The binder covers a mostly helical surface of inosine 5-monophosphate dehydrogenase from Planctomycetota, where leucines, methionines and a tyrosine lie alongside acidic and basic side chains.

Target sequence: MKMGLYENMRTETVGRLALRDPVVVQENATIRDAVTAMRKNKLGCAIVLDRNRVPQGLFPESELTQLLSKNSAVVNEPISKHLKKDWPTVKITDPIARVLDALESRNVRFLIVVNEDGQLAGLTGQKGLMEYVAEHFPGQVNVQRIGGNPYPVDREGA

The binder is an antibody Fv, made of heavy chain (HC) and light chain (LC) variable domains.

Starting design: VH: QVELVQSGAEVKKPGESLKISCKGSGYLSNFQLIGWVRQAPGKGLEWMGEIWLISSETEYSPSFQGQVTISADKSISTAYLQWSSLKASDTAMYYCARIFFNTRYLAYWGQGTLVTVSS VL: DIALTQPASVSGSPGQSITISCTGTSSDIGNGMYLSWYQQHPGKAPKLMIYEASKRPSGVSNRFSGSKSGNTASLTISGLQAEDEADYYCSSYSSSLKVTVFGGGTKLTVL

The two are predicted to dock like this:
């Protein structure tokens, strides 16, 4: 029996979080392909996978904005030239506590989640953490939302 | 990025109460795990206890259990350390620090609050 | 019950390498996952120098390195400089006792 939320976060795994499905594209896609997929799903990034579904990198919407401001024809370029390759990643079997530490230390809003074979399993972030807290400790979530962001965030990854 | 800002120095008499604060900022500030560390004049660092802001769960060092109260107001991302009745031996510098959950290291420290208790 | 033992002081000359030891039980030192080192100059808050026994945070000079062997952790400072004169603390965590502990501290003097 877990004694509280702190102990749950250190002992339970990322697999207990409600993961988000990312927008995915293949390595041979263009930036146009990725933009089309991101707009359709209202998500702020695309994950680039190889043929074995191993993440090769991430293309965030902020990168698109920077590229288009310089060259509108960039949408025809291969996405492989424009990836963030060092995006923080955790395993689905890692303790949830590792998610908290990674989000803060890397100053990112979401993490890539992979299985033990390194294949994409989903995304997690602050939203997934808050949902976990709400499910197991509902009184804590109500106070957090009163003090939080006054605007809904509908383009976060996880 | 994380910043921890502590309340200002305090000069108190024995028997008085006191509550000092540590306000966190940055992304996920209400998820912060905050520890309190005491340093008496000329002495080393002593772990007092910790609180996770979002749940208000606490753990106290055995040496400080029952001697202080650690609390939080997560709506303003603030942890508190308080005494109901100060002693001269409570004279010390008090630091707060952000504890990393998985590996427990103290990556970010507040500037310290000097508490002086004298007749 | 967790206790970390450090020498009270160490000294060295500019340019030398020095090592500060931190000895505990096998359960206190463990695999080094919770083992960290802090530098404190007079009147300042402590600063993290090493975490997970040997990892160095961004912004910490590569002259600082950490290691462990058996029940002893070591902080090594190479190329000693006057600014390294400070107090140094090791720290660990007992998950079973749910307590963090600091070593007694080591005053480093640069001669």

All structures here are computed, and each outcome rests on a prediction about the interface, not on a measurement. Binder residues carry HC or LC and are numbered sequentially along each chain; all others belong to the target. Each variant is compared with the working design, the best so far.

The first variant is HC Phe31Asn + HC Ser55Asp. In CDR-H1, HC Phe31 rests against target Leu100, Leu129, Met130 and Val133, while HC Ser55 in CDR-H2 touches Leu5. The predicted verdict is strongly destabilizing for binding, and the starting design stays. The binder can no longer be placed reliably, so its new contacts are unknown. Both replacements put very polar groups beside hydrophobic ones, probably a costly exchange, but their effects cannot be separated.

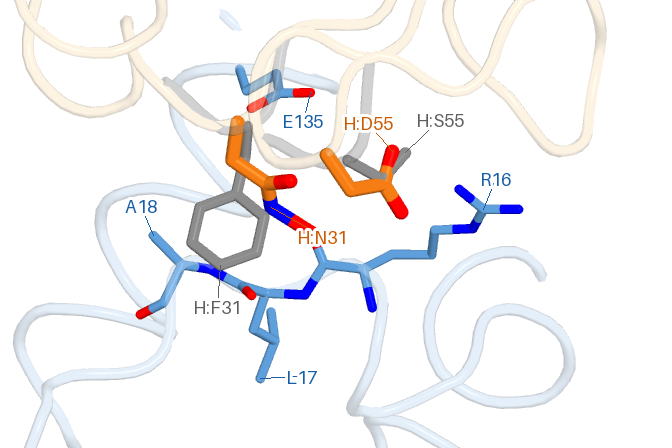
HC Phe31Asn + HC Ser55Asp, with the old binder laid onto the new pose, showing old side chains in gray, new ones in orange and target Arg16, Leu17, Ala18 and Glu135 in blue. Here and below, any dashes link polar atoms that lie close in one sampled model; the discussion ignores those that don't recur across predictions.

HC Asn102His alters a CDR-H3 residue that makes a backbone hydrogen bond with target Asp101. As a result of this replacement, predicted affinity increases, and the variant becomes the working design. Histidine keeps that bond, adds another backbone bond with Arg10 and lies against Ala97 and Arg98. Its ring probably covers surface that the smaller amide leaves open.

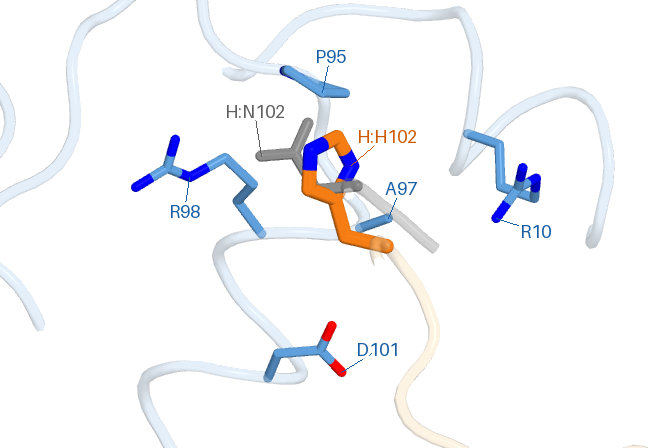
HC Asn102His beside target Arg10, Pro95, Ala97, Arg98 and Asp101.

HC Phe100Tyr + HC Arg104Gly changes the same loop. The phenylalanine contacts target Asp101 and Ser105; the arginine hydrogen-bonds to Tyr6 and sits near the like charge of Arg10. The modelled interface after this pair is much less stable, and neither replacement is kept. No dependable pose emerges. The added hydroxyl may fit poorly, or glycine may cost a bond and loosen the loop.

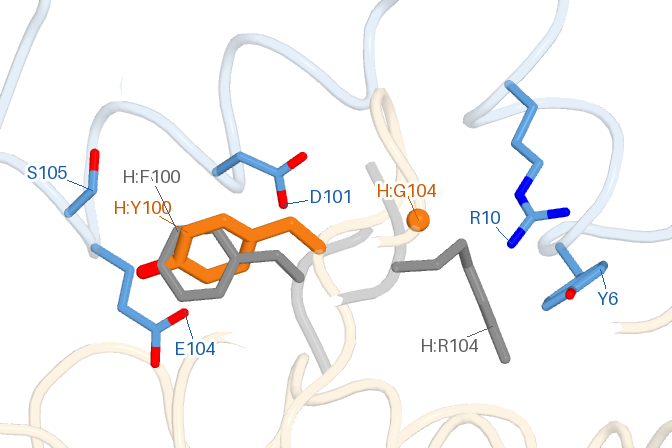
HC Phe100Tyr + HC Arg104Gly with target Tyr6, Arg10, Asp101, Glu104 and Ser105.

HC Phe101Asn replaces a CDR-H3 ring nestled among target Tyr6, Ala97 and Leu100, at a position with backbone hydrogen bonds to Arg10 and Asp101. With it, the binder is predicted to hold the target less firmly, so phenylalanine stays. Asparagine retains those bonds and adds others with Tyr6 and Asp101, but loses the ring's packing. Nonpolar contact seems worth more here than extra hydrogen bonds, which must compete with water.

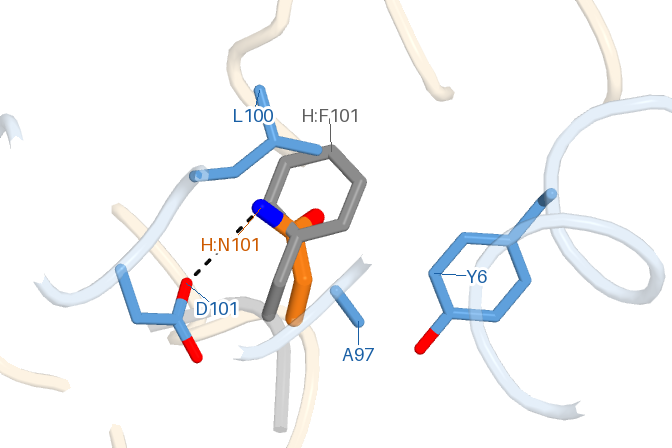
HC Phe101Asn among target Tyr6, Ala97, Leu100 and Asp101.

HC Glu50Val + HC Ser56Gln lies in CDR-H2, where the glutamate only grazes target Tyr6 and the serine has no consistent contact. The binder bearing this pair is expected to stick worse than the working design, and is set aside. Neither new residue engages the target steadily, so the contacts do not explain the loss.

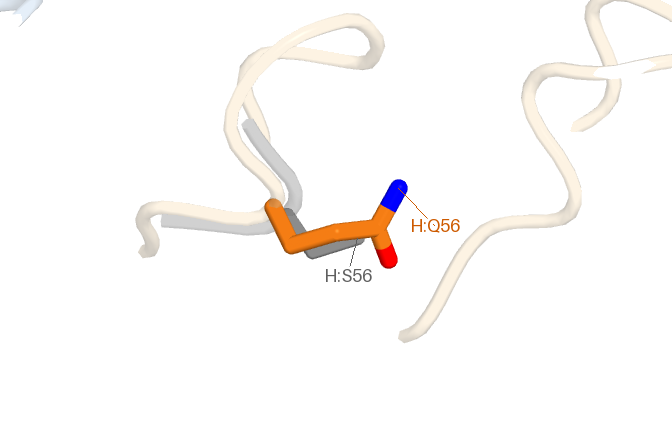
HC Ser56Gln, with the old binder laid onto the new pose and no target residue near enough to draw.

HC Tyr27Gln removes a CDR-H1 ring that leans on target Arg109 and Gln126. The computed verdict is roughly neutral for binding, and tyrosine stays. Glutamine instead hydrogen-bonds to the backbone of Leu103 and Val108, which may make up for the lost packing.

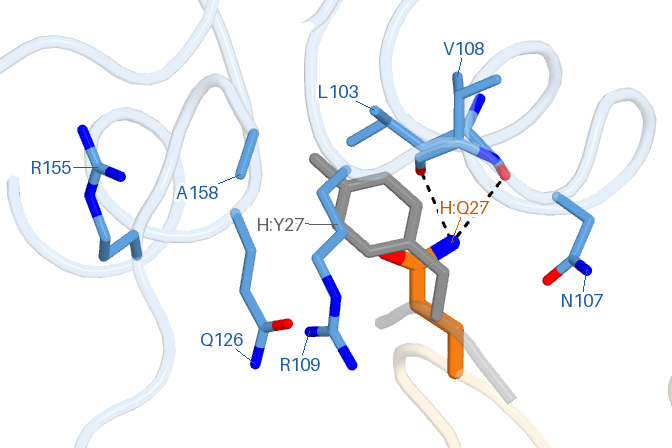
HC Tyr27Gln with target Leu103, Asn107, Val108, Arg109 and Gln126.

HC Arg104Gly now appears alone, removing the side chain that bonds to target Tyr6 near Arg10. Predicted affinity falls sharply as a result, and arginine is retained. Again the binder has no reliable placement. This replacement is sufficient for a large loss, so the earlier pair says little about HC Phe100Tyr. The hydrogen bond, or the loop shape that arginine supports, apparently outweighs any charge repulsion.

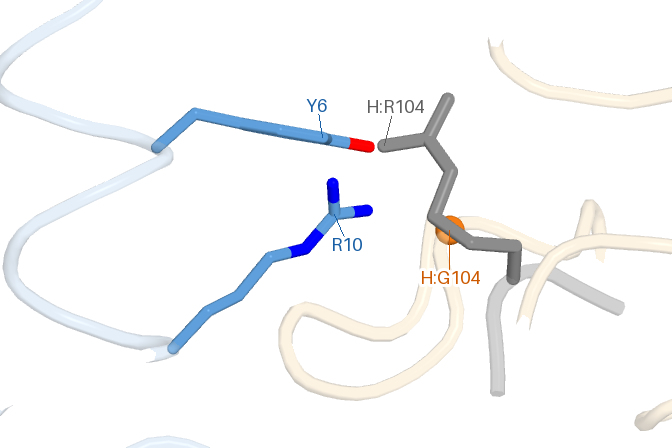
HC Arg104Gly beside target Tyr6 and Arg10.

HC Gln32Leu + HC Phe100Arg spans two loops. The CDR-H1 glutamine just brushes target Glu104, and the CDR-H3 phenylalanine lies over Asp101 and Ser105. The modelled interface after this change is plausibly more stable, and both replacements enter the working design. Arginine keeps both contacts and adds packing and a salt bridge with Glu104, which the leucine still scarcely reaches. Nearby, HC Leu28 also gains contact with Glu104. Fuller coverage of this acidic stretch may help, though neither replacement can be credited alone.

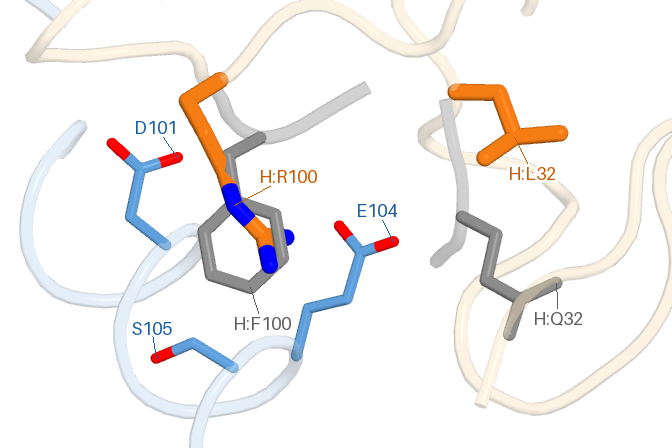
HC Gln32Leu + HC Phe100Arg with target Asp101, Glu104 and Ser105.

HC Trp52Tyr shrinks a CDR-H2 aromatic that sits against target Leu5, Tyr6 and Met9. With tyrosine, the binder is predicted to hold the target about as firmly, and tryptophan stays. The smaller ring reaches the same three residues, with some contacts gained and others lost elsewhere. One ring appears to be enough for this patch.

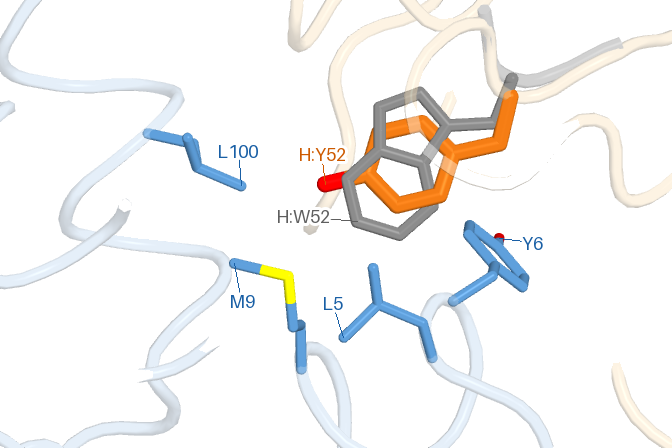
HC Trp52Tyr against target Leu5, Tyr6, Met9 and Leu100.

HC Phe101Leu puts a branched aliphatic side chain where the ring meets target Tyr6, Ala97 and Leu100. The binder bearing it is expected to stick better than the working design, and takes its place. Leucine preserves those contacts, adds packing with Met9 and Arg10, and keeps the backbone bonds with Arg10 and Asp101, though not one with Tyr6. Read alongside the asparagine variant, this suggests a hydrophobic site that leucine's shape fits better than a flat ring.

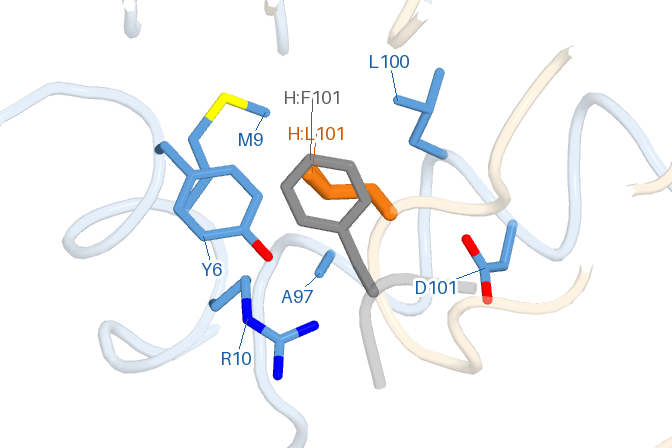
HC Phe101Leu among target Tyr6, Met9, Arg10, Ala97, Leu100 and Asp101.

HC Trp52Phe returns to the tryptophan, which now contacts target Tyr6 and Leu100. The predicted verdict is about neutral for binding, leaving the working design unchanged. Phenylalanine settles against Leu5, Tyr6 and Met9. Since all three aromatics fare similarly, the ring surface probably matters more than any polar group it carries.

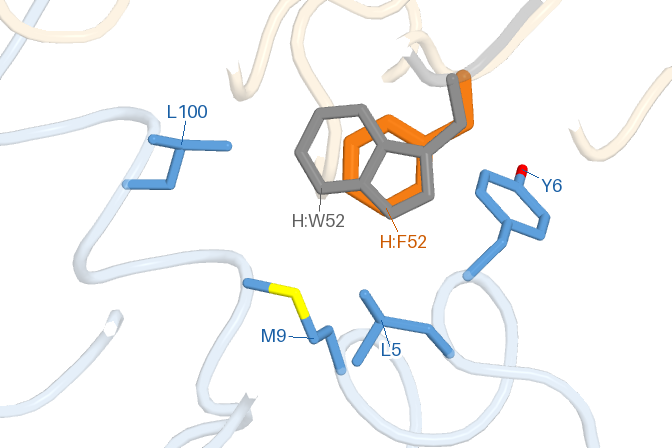
HC Trp52Phe against target Leu5, Tyr6, Met9 and Leu100.

HC His102Tyr + LC Lys98Arg involves both chains. The histidine now touches target Pro95, Ala97 and Arg98, with backbone bonds to Arg10 and Asp101, while the CDR-L3 lysine forms a salt bridge with Glu7. Computed affinity holds roughly level, and the pair is not carried forward. Tyrosine reproduces histidine's contacts, whereas arginine trades the salt bridge for contact with Tyr6. Both may be tolerated, or their effects may cancel.

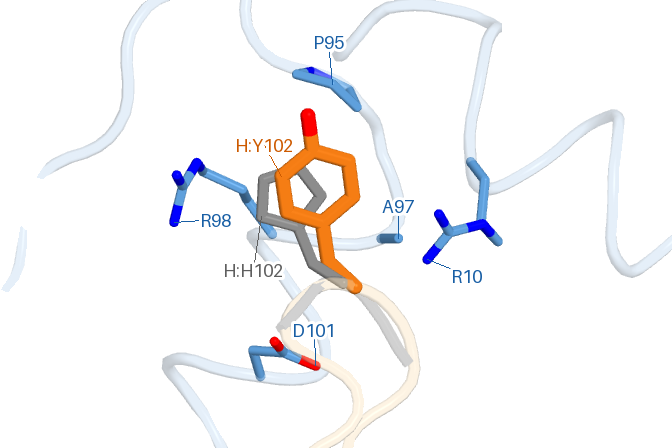
HC His102Tyr beside target Arg10, Pro95, Ala97, Arg98 and Asp101.

HC Arg100Leu takes the charge from a residue that lies along target Asp101, Glu104 and Ser105 and forms a salt bridge with Glu104. The modelled interface is plausibly as stable as before, and arginine stays. Leucine still touches Asp101 and Glu104. The salt bridge therefore seems dispensable, perhaps because pairing charges barely repays the cost of stripping away their water. The earlier gain from HC Gln32Leu + HC Phe100Arg cannot simply be assigned to charge.

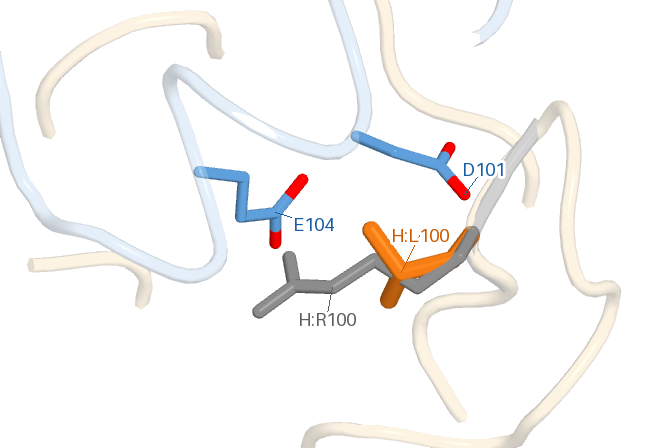
HC Arg100Leu near target Asp101 and Glu104, with the old binder laid onto the new pose.

HC Leu28Ser + HC Asn30Ser shortens two CDR-H1 side chains. The leucine contacts target Leu100, Leu103, Glu104 and Gln126, and the asparagine hydrogen-bonds to Gln126. With these serines, the binder is predicted to hold the target less firmly, and neither is kept. HC Ser28 retains only Glu104, while HC Ser30 merely skims Gln126, Gln144, Arg145 and Ile146. Lost hydrophobic packing, the lost hydrogen bond or both could be responsible.

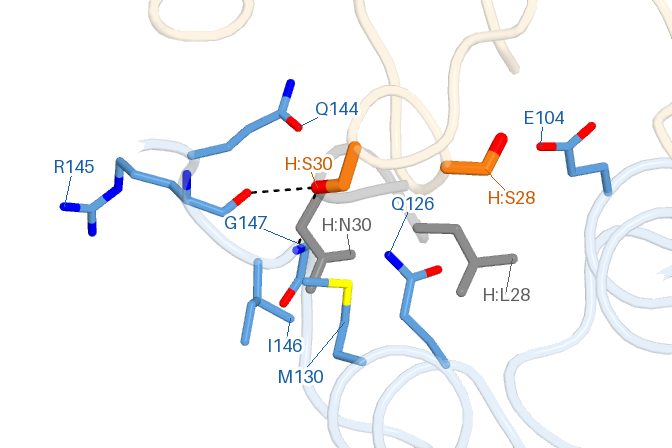
HC Leu28Ser + HC Asn30Ser with target Glu104, Gln126, Met130 and Gln144 through Gly147.

HC His102Phe + LC Gly30Arg changes the ring beside target Pro95, Ala97 and Arg98, along with a CDR-L1 glycine that has no lasting target contact. This binder is expected to stick about as well as the working design, which is retained. Phenylalanine keeps histidine's packing and backbone bonds, and the arginine finds no steady partner. As with tyrosine, this suggests that having a ring matters more than histidine's particular chemistry, although both comparisons include a second replacement.

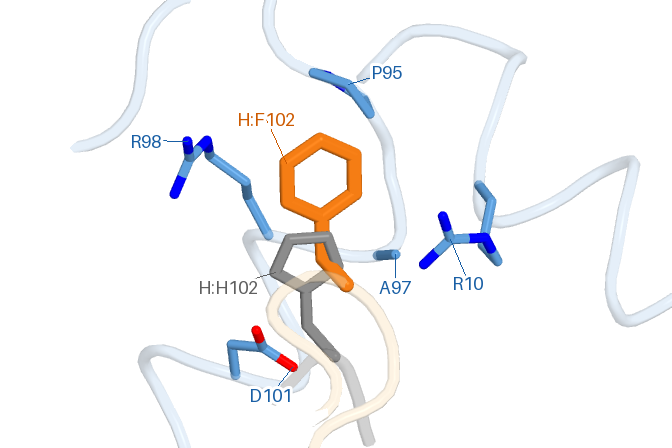
HC His102Phe beside target Arg10, Pro95, Ala97, Arg98 and Asp101.

The best design overall carries HC Gln32Leu + HC Phe100Arg + HC Phe101Leu + HC Asn102His. It is predicted to bind far better than the starting design, and its interface is modelled with confidence.

Final design: VH: QVELVQSGAEVKKPGESLKISCKGSGYLSNFLLIGWVRQAPGKGLEWMGEIWLISSETEYSPSFQGQVTISADKSISTAYLQWSSLKASDTAMYYCARIRLHTRYLAYWGQGTLVTVSS VL: DIALTQPASVSGSPGQSITISCTGTSSDIGNGMYLSWYQQHPGKAPKLMIYEASKRPSGVSNRFSGSKSGNTASLTISGLQAEDEADYYCSSYSSSLKVTVFGGGTKLTVL

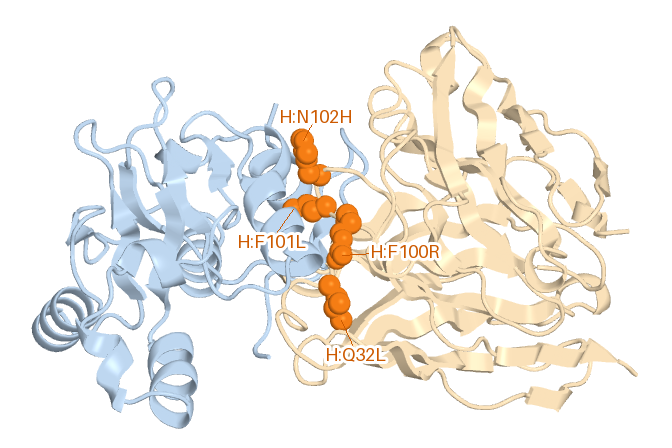
The whole final complex, with the target pale blue, the binder pale orange and side chains that differ from the start as orange spheres.

Against this target, the predictions favor a closely packed CDR-H3. HC position 101 needs a hydrophobic side chain facing target Tyr6, Met9, Ala97 and Leu100, with leucine preferred to phenylalanine and asparagine disfavored. HC position 102 does well with a ring against Pro95, Ala97 and Arg98. HC position 100 accepts either arginine or leucine along Asp101 and Glu104, while HC Arg104 is best kept, since glycine there brings a large predicted loss.

Outside that loop, the predictions favor retaining hydrophobic HC Leu28 and HC Phe31, along with HC Asn30 and HC Ser55, although the evidence comes from paired replacements. HC position 52 accepts any of the three aromatics tried, and HC position 27 takes tyrosine or glutamine. The bonds from HC Glu57 to the backbone of target Leu5 and Tyr6, and from HC Arg98 to Glu104, appear in both the starting and final designs but are untested. The main things to avoid are small polar side chains over the target's hydrophobic surface, and the assumption that residues with little contact, such as HC Glu50 and HC Ser56, are free to change.